Editing a nanobody against Mycobacterium ulcerans RecX

The target was the regulatory protein RecX from Mycobacterium ulcerans: MTVSFPPPSTSEPSREEQARALCLRLLTARSRTRAELAGQLAKRGYPEDVGDRVLDRLTAVGLVDDADFAADWVQSRRANAGKSRRALAAELQAKGVDQDVIGTALAGLDAGAERGRAEQLVRTKLRREKLTEDDARVTRRLVAMLARRGYSQTVACEVVIAELAAERDRRRV

The starting binder was a nanobody (VHH): QLQLVESGGGLVQAGGSMRLSCAASRNSIRNRMGWHRQAPGKQRELVAKIILDITEYADSVKGRFTISRDNTKNTVYLQMNSLKVEDTAVYYCAALGNGFELSYWGQGTQVTVSS

Modelled complex:
């Protein structure tokens, strides 16, 4: 070192550094929500203002991200455990994820997954259909089939209209 | 929603080097990212994992393989040096999700080491 020690910082780096180190250690084991980390800091006696500064910094660099946590949770738990929308929402709420963030995570996956399942059901039915009826009659029957499975009227109508048109195109001689 | 795409595999002679890349579709810095491999007829095994700047390696690759991350590109790399025929496998990128269940895997990329 070519100079003496610099002047003291205006922060309290050792207490804040200790809180940061705890959060990093917990994050090496698994991803966690902001609320989960805040709870661990509170259990260890860190003041809330110190914890908030640490969590804000970790959020700024992307190490804490409740939106990404929720998206990962929904995709993983749905794929591996088949959890319903209500179960996924309850689990995320128990982990302290904000309601708006939960809603976004469920809406994004549900829209794509809901439509994809409806499309597959309709394709399967159409491959067995003789298509001798007019399109209005086929449409009403298939929309009713999707409605019985819990699909919204809007999704059901959009999917059936699109898939019927695609099936007729595939069958043209 | 997190998607992982591997690249960089192929054929290489024993003693050679190869770098695998895994691009994540969104920020994955807080996930445990890693590389696994599966040789024909064997179970999938962990090769290397990283979270933040903390790394771990399988004993069979220590000193030869290096895992790293570029957070600005959401990309994880596996640098493989001093390759051996027994390193021949399909290499999979993996990211552990939020919770204790396995979450995300890439399609895999073939690495073949010829003698």
């Amino acid at each position: 070192m070519t100079v003496s020690f610099p002047p003291p910082s205006t922060s309290e780096p050792s207490r804040e550094e200790q809180a940061r180190a705890l959060c990093l250690r917990l994050l090496t084991a698994r991803s966690r929500t902001r609320a989960e980390l805040a709870g661990q800091l509170a259990k260890r006696g860190y003041p809330e203002d110190v914890g908030d500064r640490v969590l804000d910094r970790l959020t700024a660099v992307g190490l804490v991200d409740d939106a990404d946590f929720a998206a990962d949770w929904v995709q993983s738990r749905r794929a591996n455990a088949g959890k319903s929308r209500r179960a996924l929402a309850a689990e995320l709420q128990a982990k302290g994820v904000d309601q708006d963030v939960i809603g976004t995570a469920l809406a994004g996956l549900d829209a794509g997954a809901e439509r994809g399942r409806a499309e597959q059901l309709v394709r399967t039915k159409l491959r067995r259909e003789k298509l001798t009826e007019d399109d209005a009659r086929v449409t009403r029957r298939l929309v009713a089939m999707l409605a019985r499975r819990g699909y919204s009227q809007t999704v059901a109508c959009e999917v059936v209209i699109a898939e019927l048109a695609a099936e007729r195109d595939r069958r043209r001689v | 929603q997190l998607q992982l795409v591997e690249s960089g595999g192929g054929l290489v002679q024993a003693g050679g080097s190869m770098r695998l890349s895994c691009a994540a579709s969104r920020n994955s810095i807080r996930n445990r990212m890693g590389w696994h491999r599966q040789a024909p007829g064997k179970q999938r095994e962990l090769v290397a994992k990283i979270i933040l700047d903390i790394t771990e390696y399988a004993d069979s690759v220590k000193g030869r393989f290096t895992i790293s991350r570029d957070n600005t590109k959401n990309t994880v790399y596996l640098q493989m040096n001093s390759l051996k025929v027994e390193d021949t496998a399909v290499y999979y990128c993996a990211a552990l999700g939020n919770g204790f269940e396995l979450s995300y895997w890439g399609q895999g990329t073939q690495v073949t080491v010829s003698s």

The site on RecX comprised helical residues L24, L27, T28, A29 and V61, loop residues R30, S31 and G62 to D65, and a helical surface bearing D68, F69, D72, W73, Q75, S76, R77 and N80. Both chains are numbered sequentially, without an antibody numbering scheme.

Nothing was measured: every structure and every effect on binding was computed. Each mutant was built on, and compared with, the best design so far, called the baseline. The first baseline was the starting nanobody, which could not be placed reliably on RecX.

For E101R, in CDR3, the prediction was that binding held about level. The edit reversed a charge, but neither version had a trustworthy pose, so there were no contacts to interpret. The baseline stayed as it was.

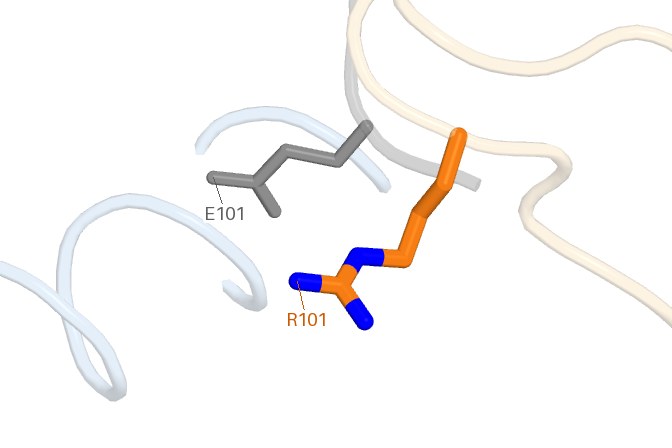
Binder edit E101R, with the old binder overlaid on the new pose, the old side chain gray and the new one orange; target residues, blue in these close-ups, are too distant to be drawn. In every panel, a dashed line is a polar contact in that particular model; some don't hold up in repeat predictions, and the text doesn't count them.

Under I51F+N98G, the modelled interaction was strongly favoured. The nanobody now took up a defined position, with F51 in CDR2 resting against target L27 and T28, and G98 in CDR3 forming a backbone-to-backbone hydrogen bond with target S31. The ring may have covered a nonpolar patch while glycine let the loop approach closely, though their contributions could not be separated. Both edits were carried forward.

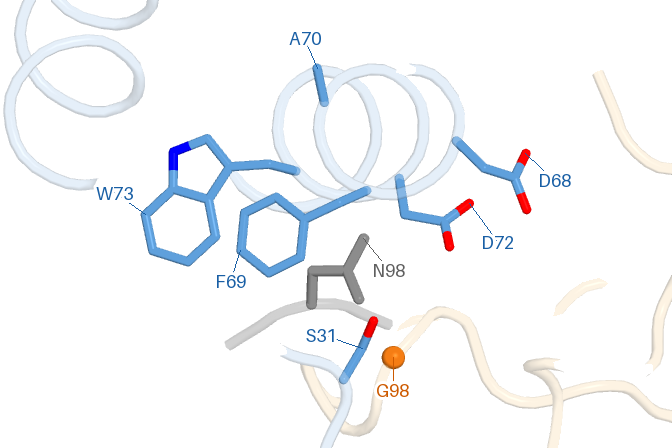
Binder edit N98G, with target S31, D68, F69, A70, D72 and W73.

The I29W+R30N mutant was predicted to bind far less strongly. In the baseline's CDR1, I29 lay against target G62 and L63. Binder R30 formed salt bridges with target D68 and D72, hydrogen-bonded to S31 and touched L63. The mutant had no reliable pose. Neutral asparagine cannot replace those salt bridges, and tryptophan may also have been too bulky. Neither edit was kept.

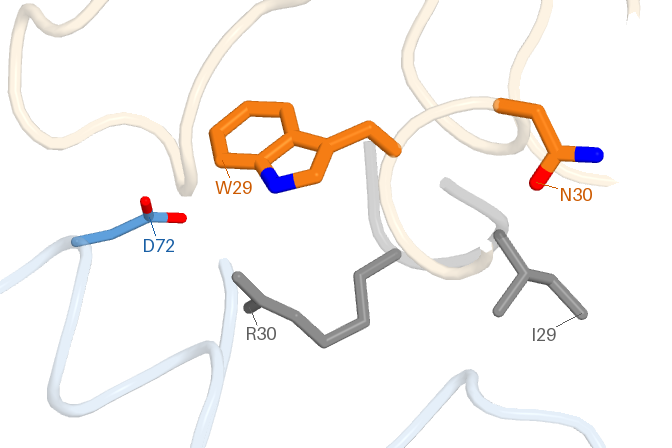
Binder edits I29W+R30N near target D72, with the old binder overlaid on the new pose.

With R30I alone, computed binding worsened sharply. Again the binder could not be placed with confidence, and this time a single edit was responsible. Binder R30 therefore appeared to be an anchor, probably because its long, positive side chain reached the acidic target residues D68 and D72. The arginine stayed.

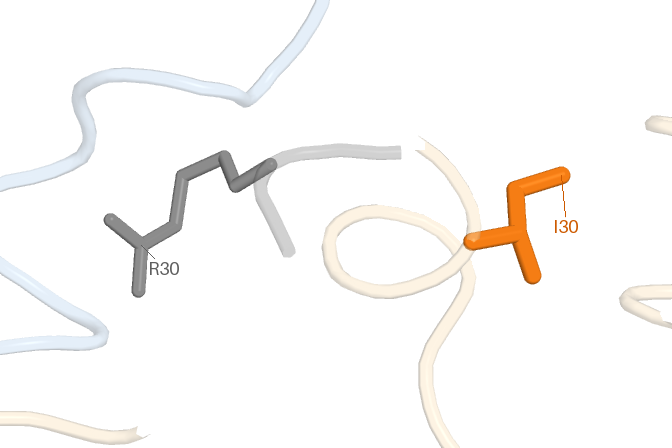
Binder edit R30I, with the old binder overlaid on the new pose and no target residue near enough to draw.

Under G98F, the predicted interaction was disfavoured. The ring settled against target S31, F69, D72 and W73, and salt bridges appeared from binder R26 to target D72 and from binder E101 to target R77. However, glycine's backbone bond to target S31 disappeared, as did the bond from binder R32 to the backbone of target L27. The added contacts apparently did not repay the disturbance, and G98 was retained.

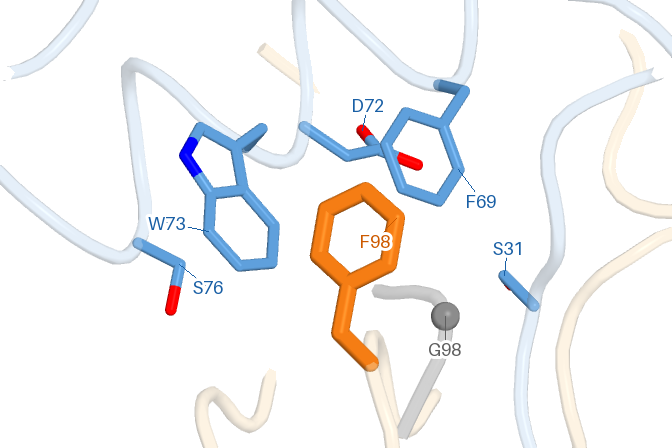
Binder edit G98F, with target S31, F69, D72, W73 and S76.

The R30F+L52R+L102K mutant was expected to bind much less strongly. Binder L52 had rested on target L63, and binder L102 on target D72, Q75 and S76, but no dependable pose remained. Given the R30I result, removing the arginine could have been enough to explain this, so little was learned about the leucine replacements. All three edits were dropped.

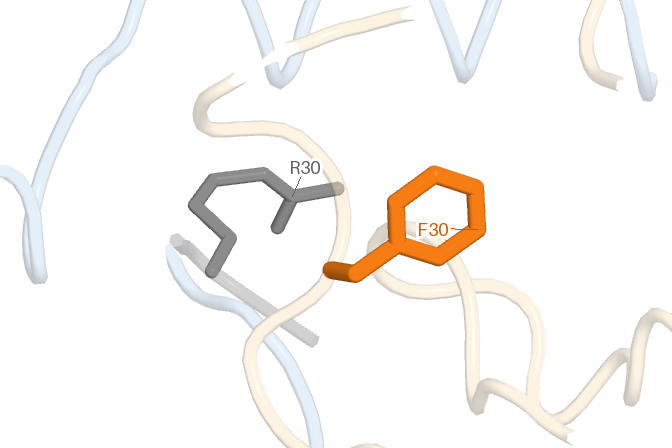
Binder edit R30F, with the old binder overlaid on the new pose and no target residue within drawing range.

For N31Y+F100D, predicted binding improved. Binder N31 had lacked a stable partner, whereas Y31 hydrogen-bonded to target D68 and D72. Binder F100 had lain against target F69, D72 and W73, with a backbone bond to S76. Of these contacts, D100 kept only W73, and it added a salt bridge with target R77. Either new polar pairing could have supplied the gain, and both edits entered the baseline.

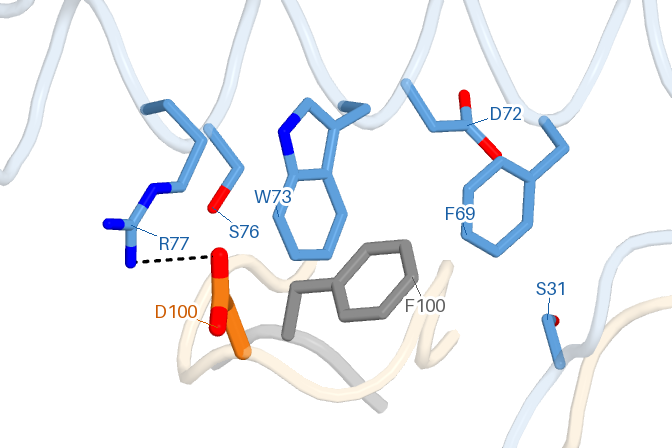
Binder edit F100D, with target S31, F69, D72, W73, S76 and R77.

Under R32I+G98A+D100G, the modelled interaction was essentially unaffected. The edits removed hydrogen bonds to target L27 and S31 and the salt bridge to target R77. In exchange, binder A98 nestled against target F69, D72 and W73, and binder E101 bonded to target N80. Gains and losses may have cancelled, suggesting that a methyl group at position 98 was tolerable in this combination. The baseline did not change.

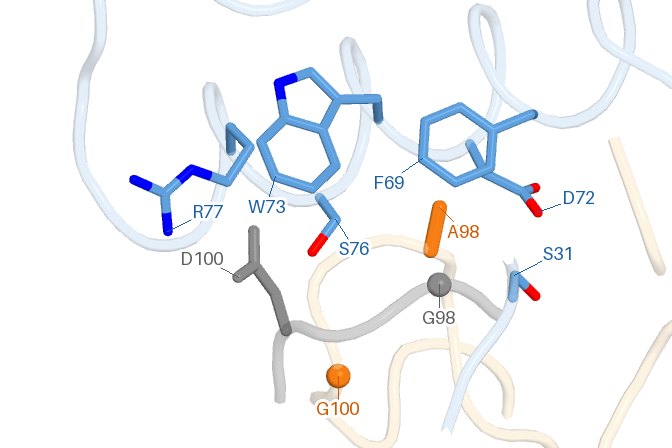
Binder edits G98A+D100G, with target S31, F69, D72, W73, S76 and R77.

The L96E mutant was predicted to bind more strongly. The CDR3 leucine had made no lasting contact, but glutamate hydrogen-bonded to both the backbone and the side chain of target S31. The backbone of binder G99 also engaged that serine, while binder R30 let go of it. A carboxylate is a good hydrogen-bond acceptor, which plausibly suited the donors on this target loop. L96E was carried forward.

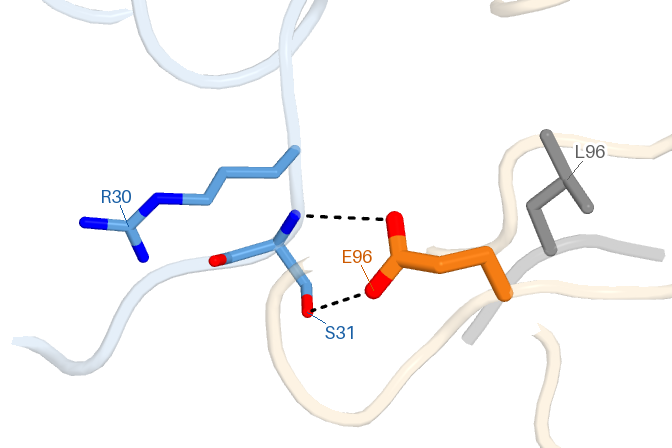
Binder edit L96E, with target R30 and S31.

For I29Y+D100W+Y104L, computed binding worsened. The pose shifted, and binder Y29 met target V61 and L63 where isoleucine had met G62 and L63. Binder W100 spread over target S31, F69, D72, W73 and S76 at the cost of the R77 salt bridge. Binder Y104 had hydrogen-bonded to target D72 and leaned on D72 and Q75, whereas leucine merely grazed Q75. The lost polar contacts may have outweighed the new packing, but no single edit could be blamed, and none was kept.

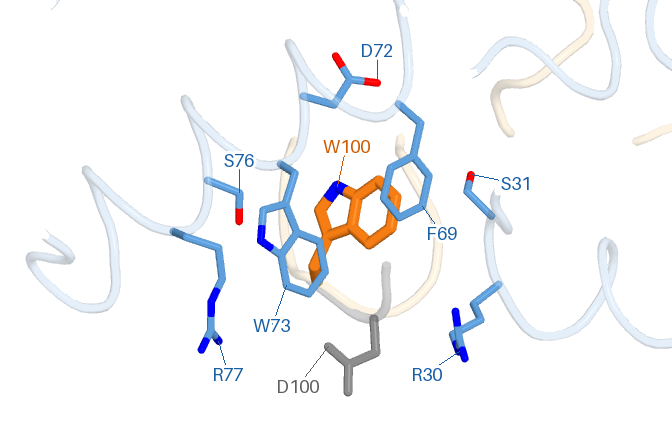
Binder edit D100W, with target R30, S31, F69, D72, W73, S76 and R77.

Under R32V+G98Y, the interaction was predicted to be disfavoured. Binder V32 lost arginine's contacts with target L27, R30 and S31. Binder Y98 pressed against target R30, S31, F69 and W73 and hydrogen-bonded to target K95, but gave up the backbone bond to S31. This echoed G98F and suggested that an aromatic ring suited position 98 poorly, although the valine may have contributed. The baseline was retained.

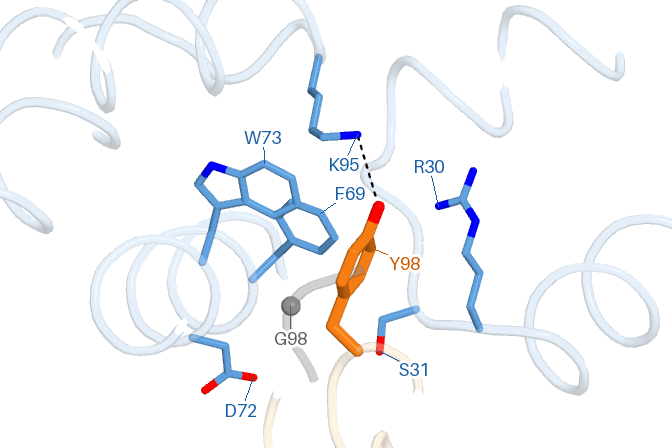
Binder edit G98Y, with target R30, S31, F69, D72, W73 and K95.

The G97N+E101H mutant was expected to bind less strongly. Binder N97 still bonded to target S31 through its backbone. Binder H101 made hydrogen bonds with target S76, R77 and N80, but lacked the salt bridge that E101 had formed with R77. Losing that charge pair, or the flexibility of glycine, may have been the cause. Both edits were set aside.

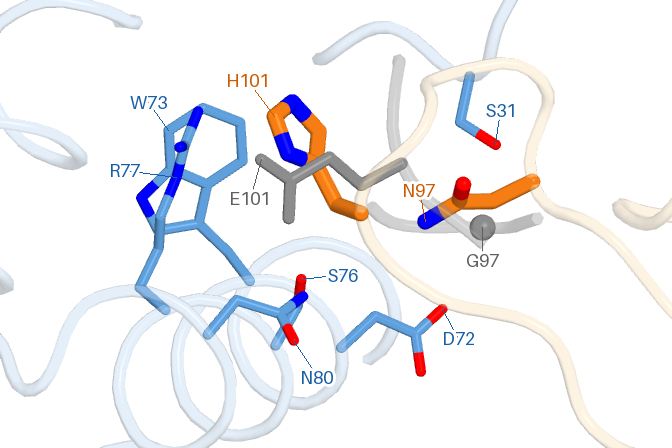
Binder edits G97N+E101H, with target S31, D72, W73, S76, R77 and N80.

With R32I+D100G+L102Y, modelled binding improved. Binder I32 stayed against target R30 but lost the bond to L27, G100 gave up the salt bridge to target R77, and Y102 only brushed target S76 and N80. These contacts did not explain the gain. Elsewhere, binder E96 now rested on target R30 and the backbone of binder G99 bonded to target R77, so CDR3 may have seated itself better. R32I+D100G had been neutral alongside G98A on an earlier baseline, a reminder that an outcome belongs to the whole combination. All three edits were kept.

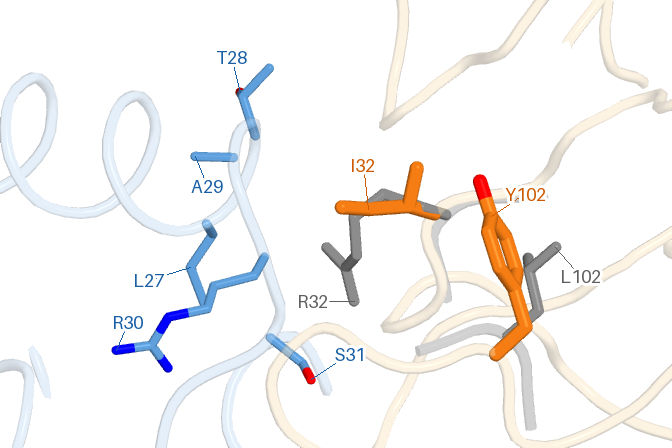
Binder edits R32I+L102Y, with target L27, T28, A29, R30 and S31.

Under E96S, the computed interaction was disfavoured. Serine kept neither glutamate's hydrogen bonds to target S31 nor its contact with target R30, and binder G98 lost its backbone bonds to target S31 and R77. Since both leucine and serine fared worse than glutamate, the position seemed to need reach as well as polarity. E96 stayed.

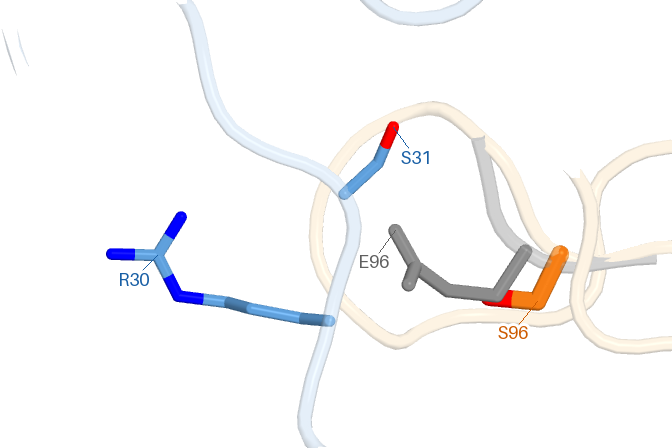
Binder edit E96S, with target R30 and S31.

The best design overall carried N31Y+R32I+I51F+L96E+N98G+F100G+L102Y relative to the start. It had a confidently modelled interface and was predicted to bind far better than the starting nanobody. Its sequence was: QLQLVESGGGLVQAGGSMRLSCAASRNSIRYIMGWHRQAPGKQRELVAKIFLDITEYADSVKGRFTISRDNTKNTVYLQMNSLKVEDTAVYYCAAEGGGGEYSYWGQGTQVTVSS

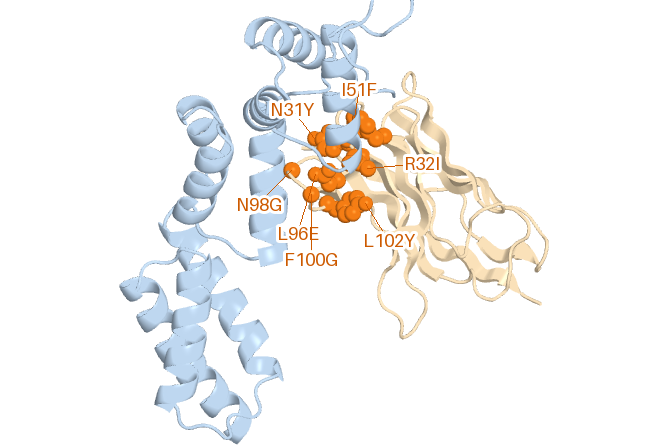
The final complex, with the target pale blue, the binder pale orange and side chains that differ from the start as orange spheres.

Against this site, the predictions favoured arginine at binder position 30, paired with target D68 and D72. Binder R26, Y31, S103 and Y104 added positive charge or hydrogen bonds around those same acidic residues. Nonpolar side chains at binder I29, F51, L52 and I54 covered the patch formed by target L27, T28 and L63, though none was tested alone.

In CDR3, the predictions favoured glutamate at 96 to reach target S31, and glycines from 97 to 100, with the backbone of 97 to 99 bonding to target S31 and R77. Binder E101 complemented target R77 and N80. The changes to avoid were replacing binder R30, shortening E96 to serine and placing an aromatic ring at 98, where extra contacts came with weaker predicted binding. Removing E101 or Y104 also looked unfavourable, but that evidence came from combined edits.